User: The target is the archaeal small ribosomal subunit protein eS24: MNLEILDVRENNLIGRKEVRFRVLHEGRPTPTIESVKKALSAKLSSPLDSTIVVGLWSESGRPVTNGYARIYPSRKEAEFYEPEHTLRLNLPKEERAKALEELKRIRTERKAARRR
The starting binder is an antibody Fv: VH: QVQLTESGPGLVAPSQSLSITCTVSGFSDSWNYDHWVRQPPGKGLEWLVVITLFGTTSYNSALKSRLSISKDNSKSQVFLKMNSLQTDDTAMYYCARGFSMDYWGQGTTLTVSS VL: DIELTQSPATLSVTPGDSVSLSCRASQSVYESLHWYQQKSHESPRLLIKYADFLESGIPSRFSGSGSGTDFTLSINSVETEDFGMYFCQQSVSYPYTFGGGTKLEIK

Predicted complex (target, then binder):
Amino acid sequence: MNLEILDVRENNLIGRKEVRFRVLHEGRPTPTIESVKKALSAKLSSPLDSTIVVGLWSESGRPVTNGYARIYPSRKEAEFYEPEHTLRLNLPKEERAKALEELKRIRTERKAARRR
Amino acid sequence: QVQLTESGPGLVAPSQSLSITCTVSGFSDSWNYDHWVRQPPGKGLEWLVVITLFGTTSYNSALKSRLSISKDNSKSQVFLKMNSLQTDDTAMYYCARGFSMDYWGQGTTLTVSS
Amino acid sequence: DIELTQSPATLSVTPGDSVSLSCRASQSVYESLHWYQQKSHESPRLLIKYADFLESGIPSRFSGSGSGTDFTLSINSVETEDFGMYFCQQSVSYPYTFGGGTKLEIK
């Protein structure tokens, strides 16, 4: 993954970094939030669970995706300041898989109940 | 290049206090997480404490009552203090920088002996 | 505390062999697992961060894999400079903890 940091603003009032970046992905599909989080965390040596990708948007017809992330000193600060939907999109792969399995189980139970 | 250098007293008597200084030189893109880690002779690594650029600290709970960490960003120095030393505090003490401890000092030996 | 169990404790190999070192966590650490090398009388050196990201300047014969509780450090064609201790470390919860290490030694 070719990830370029465009701008870093340090918000010292709440203790986070606000990062604008760009991913060049020639010949590859648009990057996922999960892959971007790992690349950012590795590049900046920041905590993975508090490196929050807020948004990704691809440039039409180009192998370029622009992004915005907010990076906290720990998960506690990220959970305090970030909206729930942003945190949900940034869940670890294991937690997303668990949430999906639970949803599938609920749908199966609803379907069985309706037949009765 | 980022270089870390620890300096400390070397030999200390039991019940006394340790003060170690980590001096950081060079440029790094890494976010400034500064850790202290120790290694008893012939044994594994034990994480002690971290301080962030913003002054947020987290301590190894087993040692929290005896440890303090502080930093002076103007001098690029990080300080570890440990009270009530015992012989089992004998170890190599390292400072490290980066959340994933990307850069390590060479270490300073502490011996706690009568 | 999250306990990290490394196996084997010692691995004896001939240069040119390929090896895998295991690290198992007592609970999920997601992908927040890092690998360090420590040669005799030296400081630890970061090899792999976040399970599979190779640190700049580390030879490509080193690679990492895993997530959750089971992690592997692989060395493809061991070289003589690779002998030493290898530690895994989790950065999910305080206190951060290290595994007990695997010693890689010449057969």
Where does it sit?

Advisor: It covers a helix carrying K38, A39 and A42, the following loop from S45 to L48, and a patch around K17 and P73. The light chain also reaches P92 and E95. H: and L: mark the antibody's heavy and light chains, each numbered sequentially, and unprefixed residues are the target's. All structures and outcomes here are model predictions, plausible but untested by experiment.

User: H:Y33, in CDR-H1, packs against P47 and P73 and hydrogen-bonds to the P73 backbone. What does Y to S at position 33 do?

Advisor: It is predicted to weaken binding greatly, and no reliable complex emerges. Aromatic rings stack well on prolines, and serine is probably too small to reach them. The start remains the current lead.

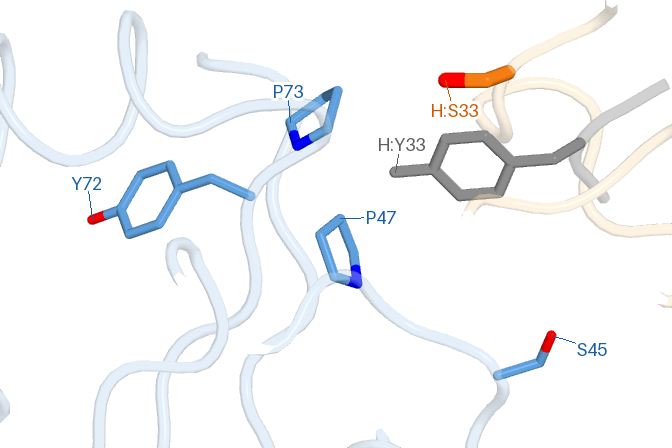
Y to S at H:33 near P47 and P73, with the old side chain gray, the new one orange and target residues blue. Each close-up shows one of several predicted models, with close polar atoms joined by dashes; the description keeps to bonds found in a majority of the models.

User: What about L to Q at position 53 with F to I at position 99, both heavy chain? H:L53 grazes E10, while H:F99 lies on S46 and P47 and hydrogen-bonds to S45 through its backbone.

Advisor: This design underperforms badly in silico, and its placement is uncertain. Losing the CDR-H3 ring over P47 is a plausible cause, but the two mutations cannot be separated.

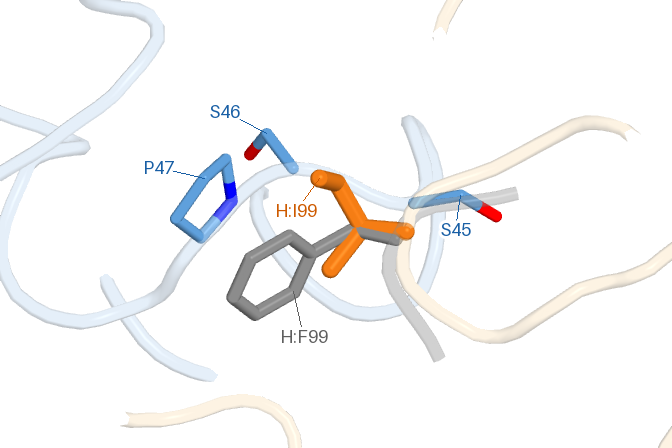
F to I at H:99 beside S45, S46 and P47.

User: In the light chain, take E to A at position 31 with V to K at position 92. L:E31 forms a salt bridge with K38 but lies near E34, and L:V92 just brushes D49.

Advisor: The pair is expected to help and becomes the current lead. L:A31 still packs on K38, L:K92 only brushes D49, and H:W31 loses a backbone hydrogen bond to L44. Relieving repulsion from E34 may outweigh the lost salt bridge, or the lysine may suit the acidic D49. Neither mutation can take the credit alone.

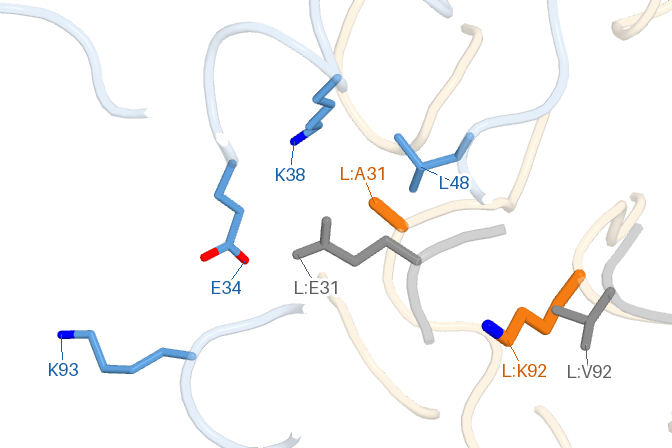
E to A at L:31 and V to K at L:92, with E34, K38, L48 and K93.

User: In this lead, H:Y33 rests on P47. How does Y to K at position 33 fare?

Advisor: Predicted binding falls sharply, leaving no dependable pose. Lysine has length, but a flexible, charged chain is probably a poor replacement for a flat ring against proline.

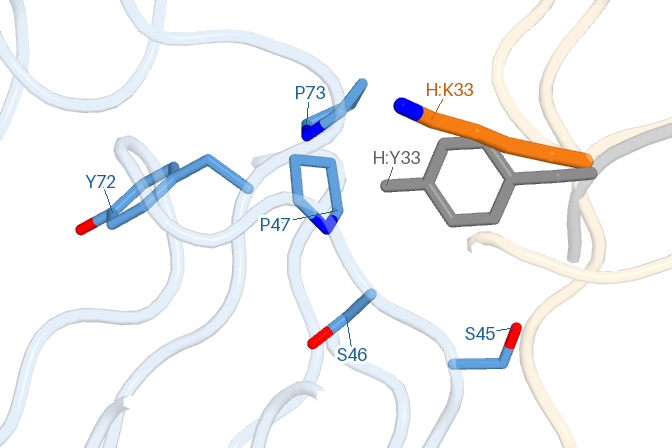
Y to K at H:33, overlaid on the earlier pose near P47 and P73.

User: L:Y50, in CDR-L2, packs against S41, A42 and L48 and hydrogen-bonds to the backbone of S46 and L48. And Y to W at position 50?

Advisor: That is expected to hurt severely, and the antibody cannot be placed with confidence. Tryptophan is bulkier and lacks the hydroxyl, so it likely fits neither the space nor the backbone groups lining it.

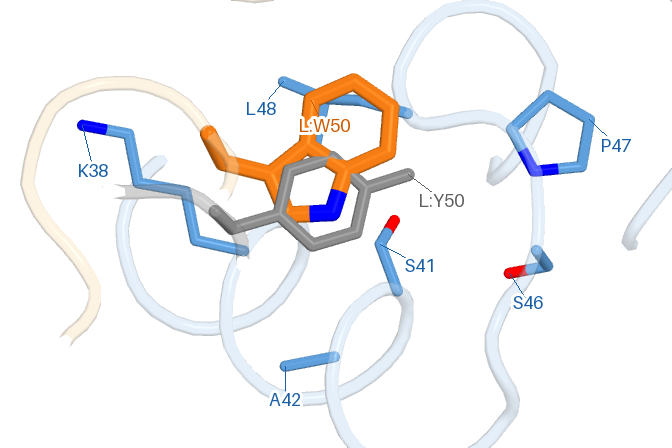
Y to W at L:50 among S41, A42, S46 and L48.

User: H:W31, in CDR-H1, now leans on E10. What follows from W to F at position 31?

Advisor: The design outperforms the current lead in silico and replaces it. H:F31 packs on K17 and restores the backbone hydrogen bond to L44. The smaller ring may settle more easily along the hydrocarbon part of the lysine.

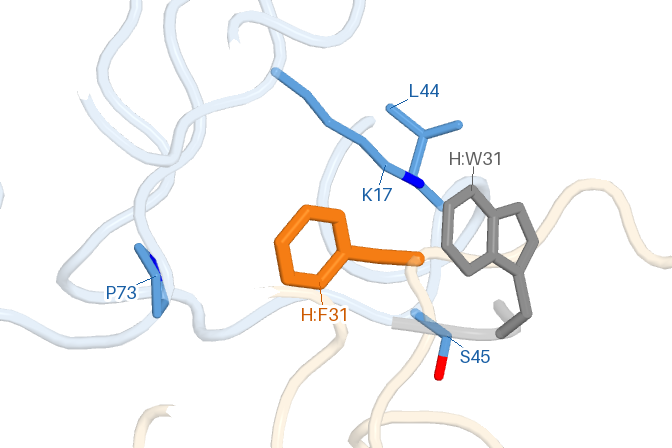
W to F at H:31 near K17 and L44, with the old binder overlaid on the new pose.

User: H:F54, in CDR-H2, contacts N12, G15, R16 and P73. What about F to N at position 54?

Advisor: Predicted binding is about unchanged, so the current lead stays. H:N54 only grazes E77, and H:T52 loses its packing on P73. The ring's contacts apparently contribute little, although the structure doesn't show why.

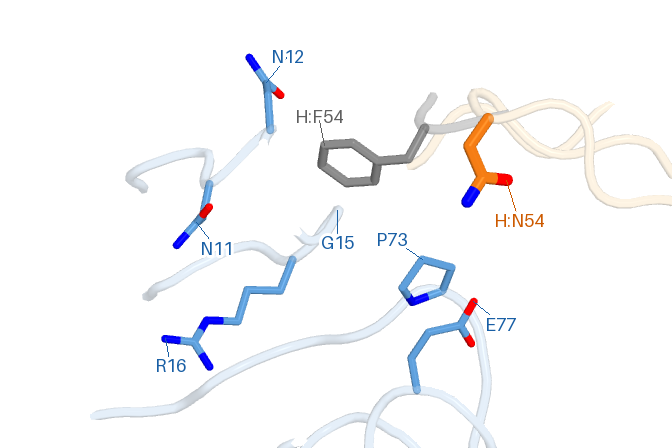
F to N at H:54, with N12, G15, R16, P73 and E77.

User: H:D102, in CDR-H3, hydrogen-bonds to S45. How does D to L at position 102 turn out?

Advisor: It is predicted to weaken binding drastically, with no trustworthy arrangement of the complex. Leucine cannot accept that hydrogen bond, which probably leaves S45 short of an important partner.

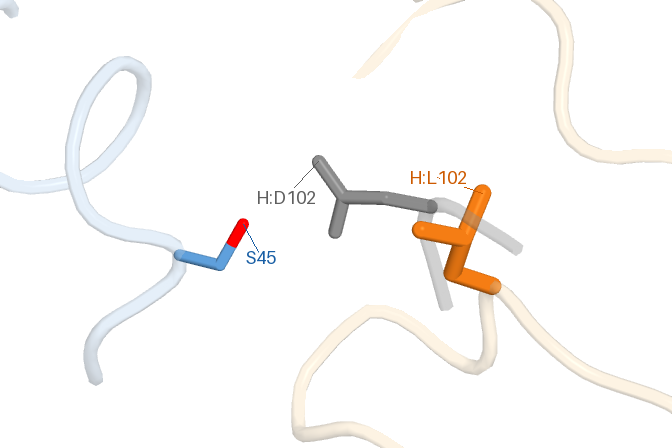
D to L at H:102 next to S45.

User: L:D52, in CDR-L2, has a salt bridge with K38. What happens with D to R at position 52?

Advisor: The design falls far behind in silico and finds no convincing pose. The likely reason is that an attraction turns into repulsion, as arginine puts a positive charge beside K38.

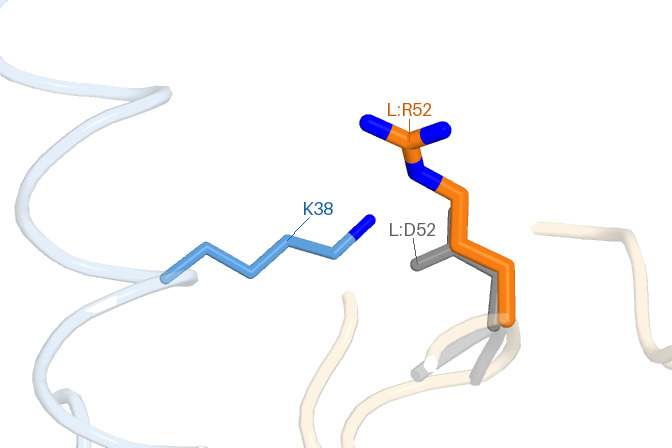
D to R at L:52, overlaid on the earlier pose beside K38.

User: H:L53, in CDR-H2, still makes only glancing contact with E10. What about L to P at position 53?

Advisor: This is predicted to strengthen binding and becomes the current lead. H:P53 packs on P73. In CDR-H1, H:S30 gains a hydrogen bond to E10, and H:D29 gains a salt bridge with K17, though it also nears the like-charged E10. Meanwhile H:F31 loses its bond to L44, H:T52 leaves P73 and H:F54 leaves R16. Proline restricts the backbone, so it may be reseating both loops.

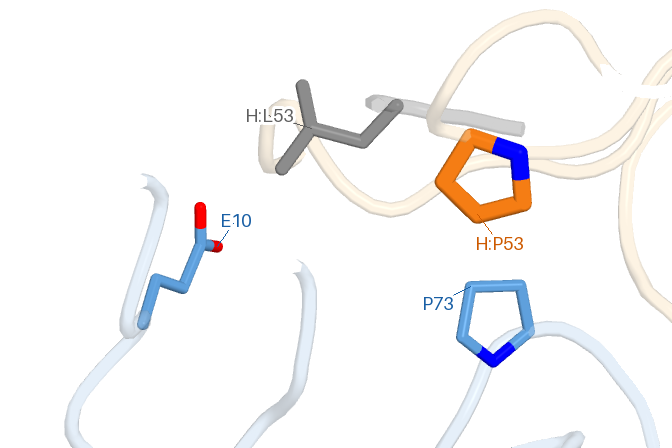
L to P at H:53, with E10 and P73.

User: Back at H:D102 and its hydrogen bond to S45, what does D to W at position 102 do?

Advisor: It is expected to hurt a great deal, and no pose is credible. Like leucine, tryptophan removes the carboxylate, and it adds considerable bulk. Together they suggest that this spot needs a compact hydrogen-bond acceptor.

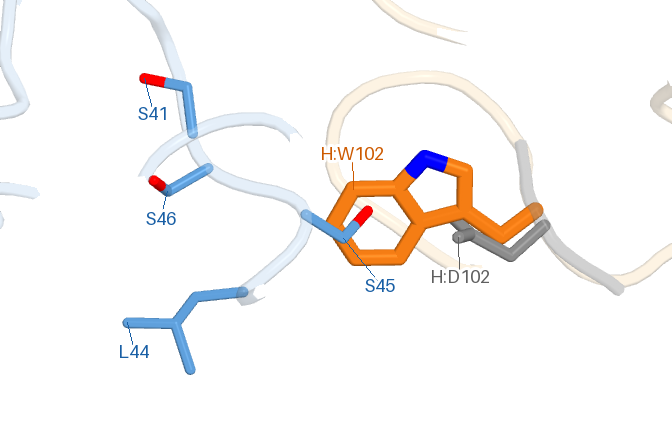
D to W at H:102, overlaid on the earlier pose near S41, L44, S45 and S46.

User: H:S100, also in CDR-H3, hydrogen-bonds to S45 through both side chain and backbone. And S to T at position 100?

Advisor: Threonine outperforms serine in silico, giving a new current lead. Its hydroxyl keeps the bond to S45, and the framework residue L:K49 gains one, while H:T100 and H:F99 each lose a backbone bond to that serine. The added methyl may steady the loop, but the contacts alone don't explain the gain.

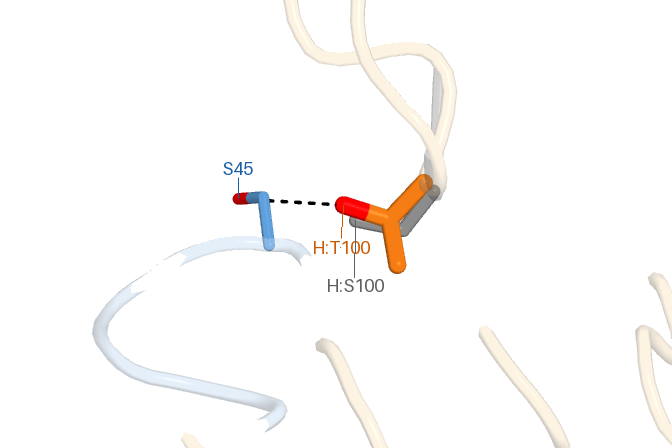
S to T at H:100 beside S45.

User: L:F53, in CDR-L2, covers K38, A39 and A42. How does F to L at position 53 compare?

Advisor: It is predicted to weaken binding. L:L53 keeps only K38, L:A31 loses contact with K38, and L:K49 loses its bond to S45. H:F99 and H:T100 regain backbone bonds to S45, apparently without making up the difference. The small alanines probably leave a flat helix face that a broad ring covers better.

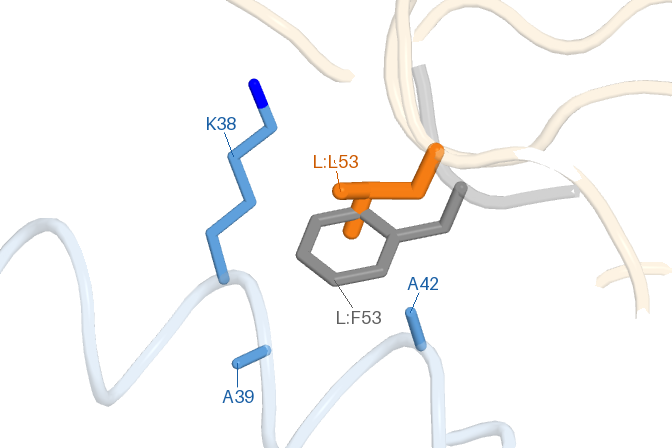
F to L at L:53 against K38, A39 and A42.

User: L:S32, in CDR-L1, hardly reaches L48. What comes of S to V at position 32?

Advisor: The mutation is expected to hurt. L:V32 does pack on L48, so the contacts offer no clear explanation. A branched, nonpolar side chain may crowd its neighbors here.

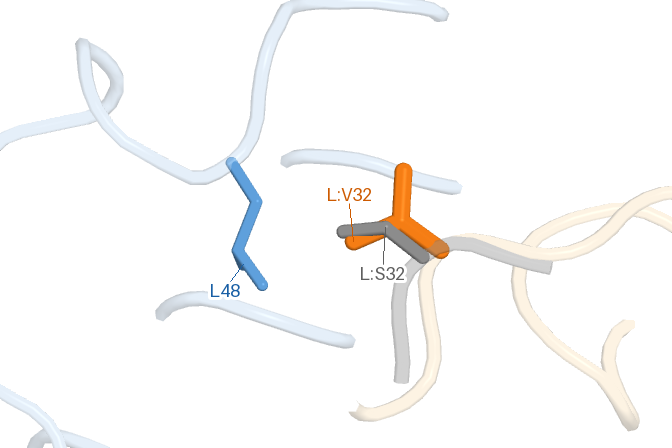
S to V at L:32 near L48.

User: H:F99 packs on S46 and P47 in the current lead. What about F to P at position 99?

Advisor: It underperforms in silico. H:P99 touches S45 as well as S46 and P47, H:F31 gains G15, H:F54 gains E77, and H:D29 moves away from E10, but L:Y50 loses K38. Despite the added contacts, proline may cover this loop less well than an aromatic ring, or bend CDR-H3 unfavorably.

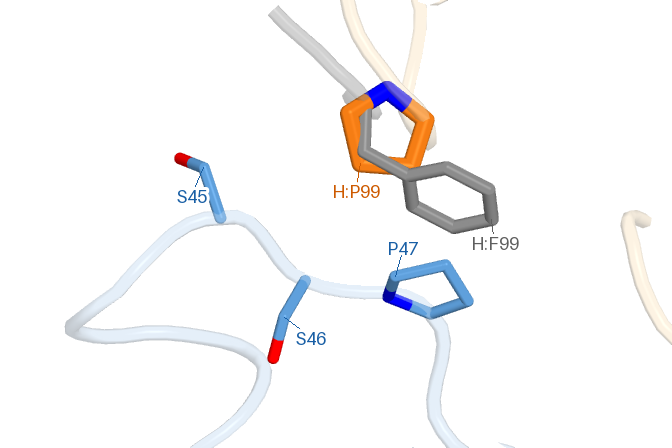
F to P at H:99 beside S45, S46 and P47.

User: H:Y33 again touches both P47 and P73 and hydrogen-bonds to the P73 backbone. What does Y to F at position 33 do?

Advisor: It makes little difference to predicted binding, and the current lead stands. H:F33 keeps both prolines but drops the hydrogen bond, and H:F54 loses contact with P73. Set beside serine and lysine, this suggests that the ring matters much more than the hydroxyl.

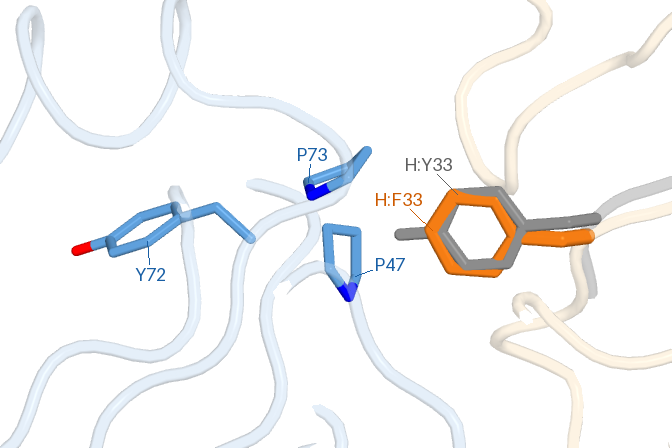
Y to F at H:33, with P47, Y72 and P73.

User: H:S30 hydrogen-bonds to E10. And S to T at position 30?

Advisor: The two are about level in silico, so serine stays. H:T30 makes the same bond, and its methyl seems to add nothing useful.

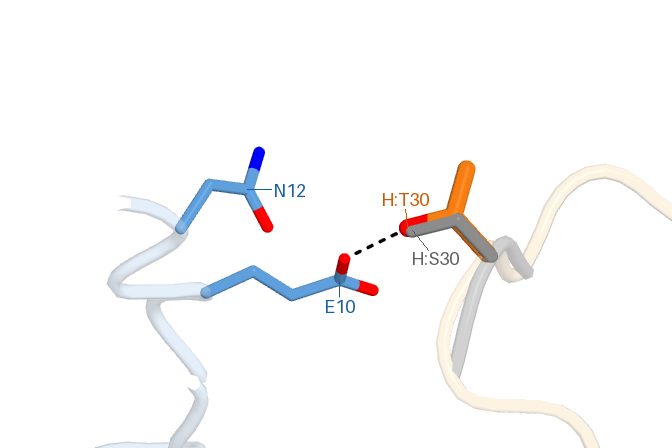
S to T at H:30 near E10 and N12.

User: Which design is best overall?

Advisor: The current lead, which far outperforms the start in silico and has a confidently predicted interface. It carries L:A31, L:K92, H:F31, H:P53 and H:T100.
Its sequence is: VH: QVQLTESGPGLVAPSQSLSITCTVSGFSDSFNYDHWVRQPPGKGLEWLVVITPFGTTSYNSALKSRLSISKDNSKSQVFLKMNSLQTDDTAMYYCARGFTMDYWGQGTTLTVSS VL: DIELTQSPATLSVTPGDSVSLSCRASQSVYASLHWYQQKSHESPRLLIKYADFLESGIPSRFSGSGSGTDFTLSINSVETEDFGMYFCQQSKSYPYTFGGGTKLEIK

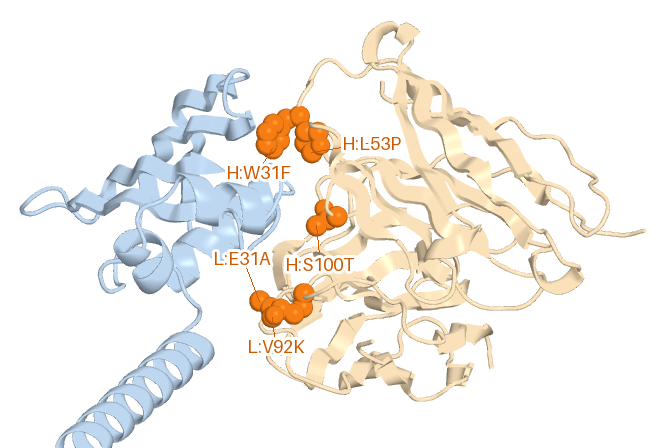
The whole final complex, with the target pale blue, the binder pale orange and side chains that differ from the start as orange spheres.

User: So what does this target want from a binder?

Advisor: The predictions favor aromatic rings on its prolines and helix face: tyrosine or phenylalanine at H:33 against P47 and P73, phenylalanine at H:99 over S46 and P47, phenylalanine at L:53 across K38, A39 and A42, and tyrosine at L:50, whose hydroxyl reaches the loop backbone. They also favor specific polar partners, with H:D102 and H:T100 bonding to S45 and L:D52 pairing with K38.

Around K17 and P73, phenylalanine is preferred to tryptophan at H:31, and proline to leucine at H:53. L:A31 and L:K92 are supported only as a pair. H:54 tolerates asparagine, and H:30 takes serine or threonine.

The predictions argue against removing the rings at H:33, H:99 or L:53, tryptophan at L:50, hydrophobic residues at H:102, a positive charge at L:52 and valine at L:32. Extra contacts alone do not reliably improve predicted binding here.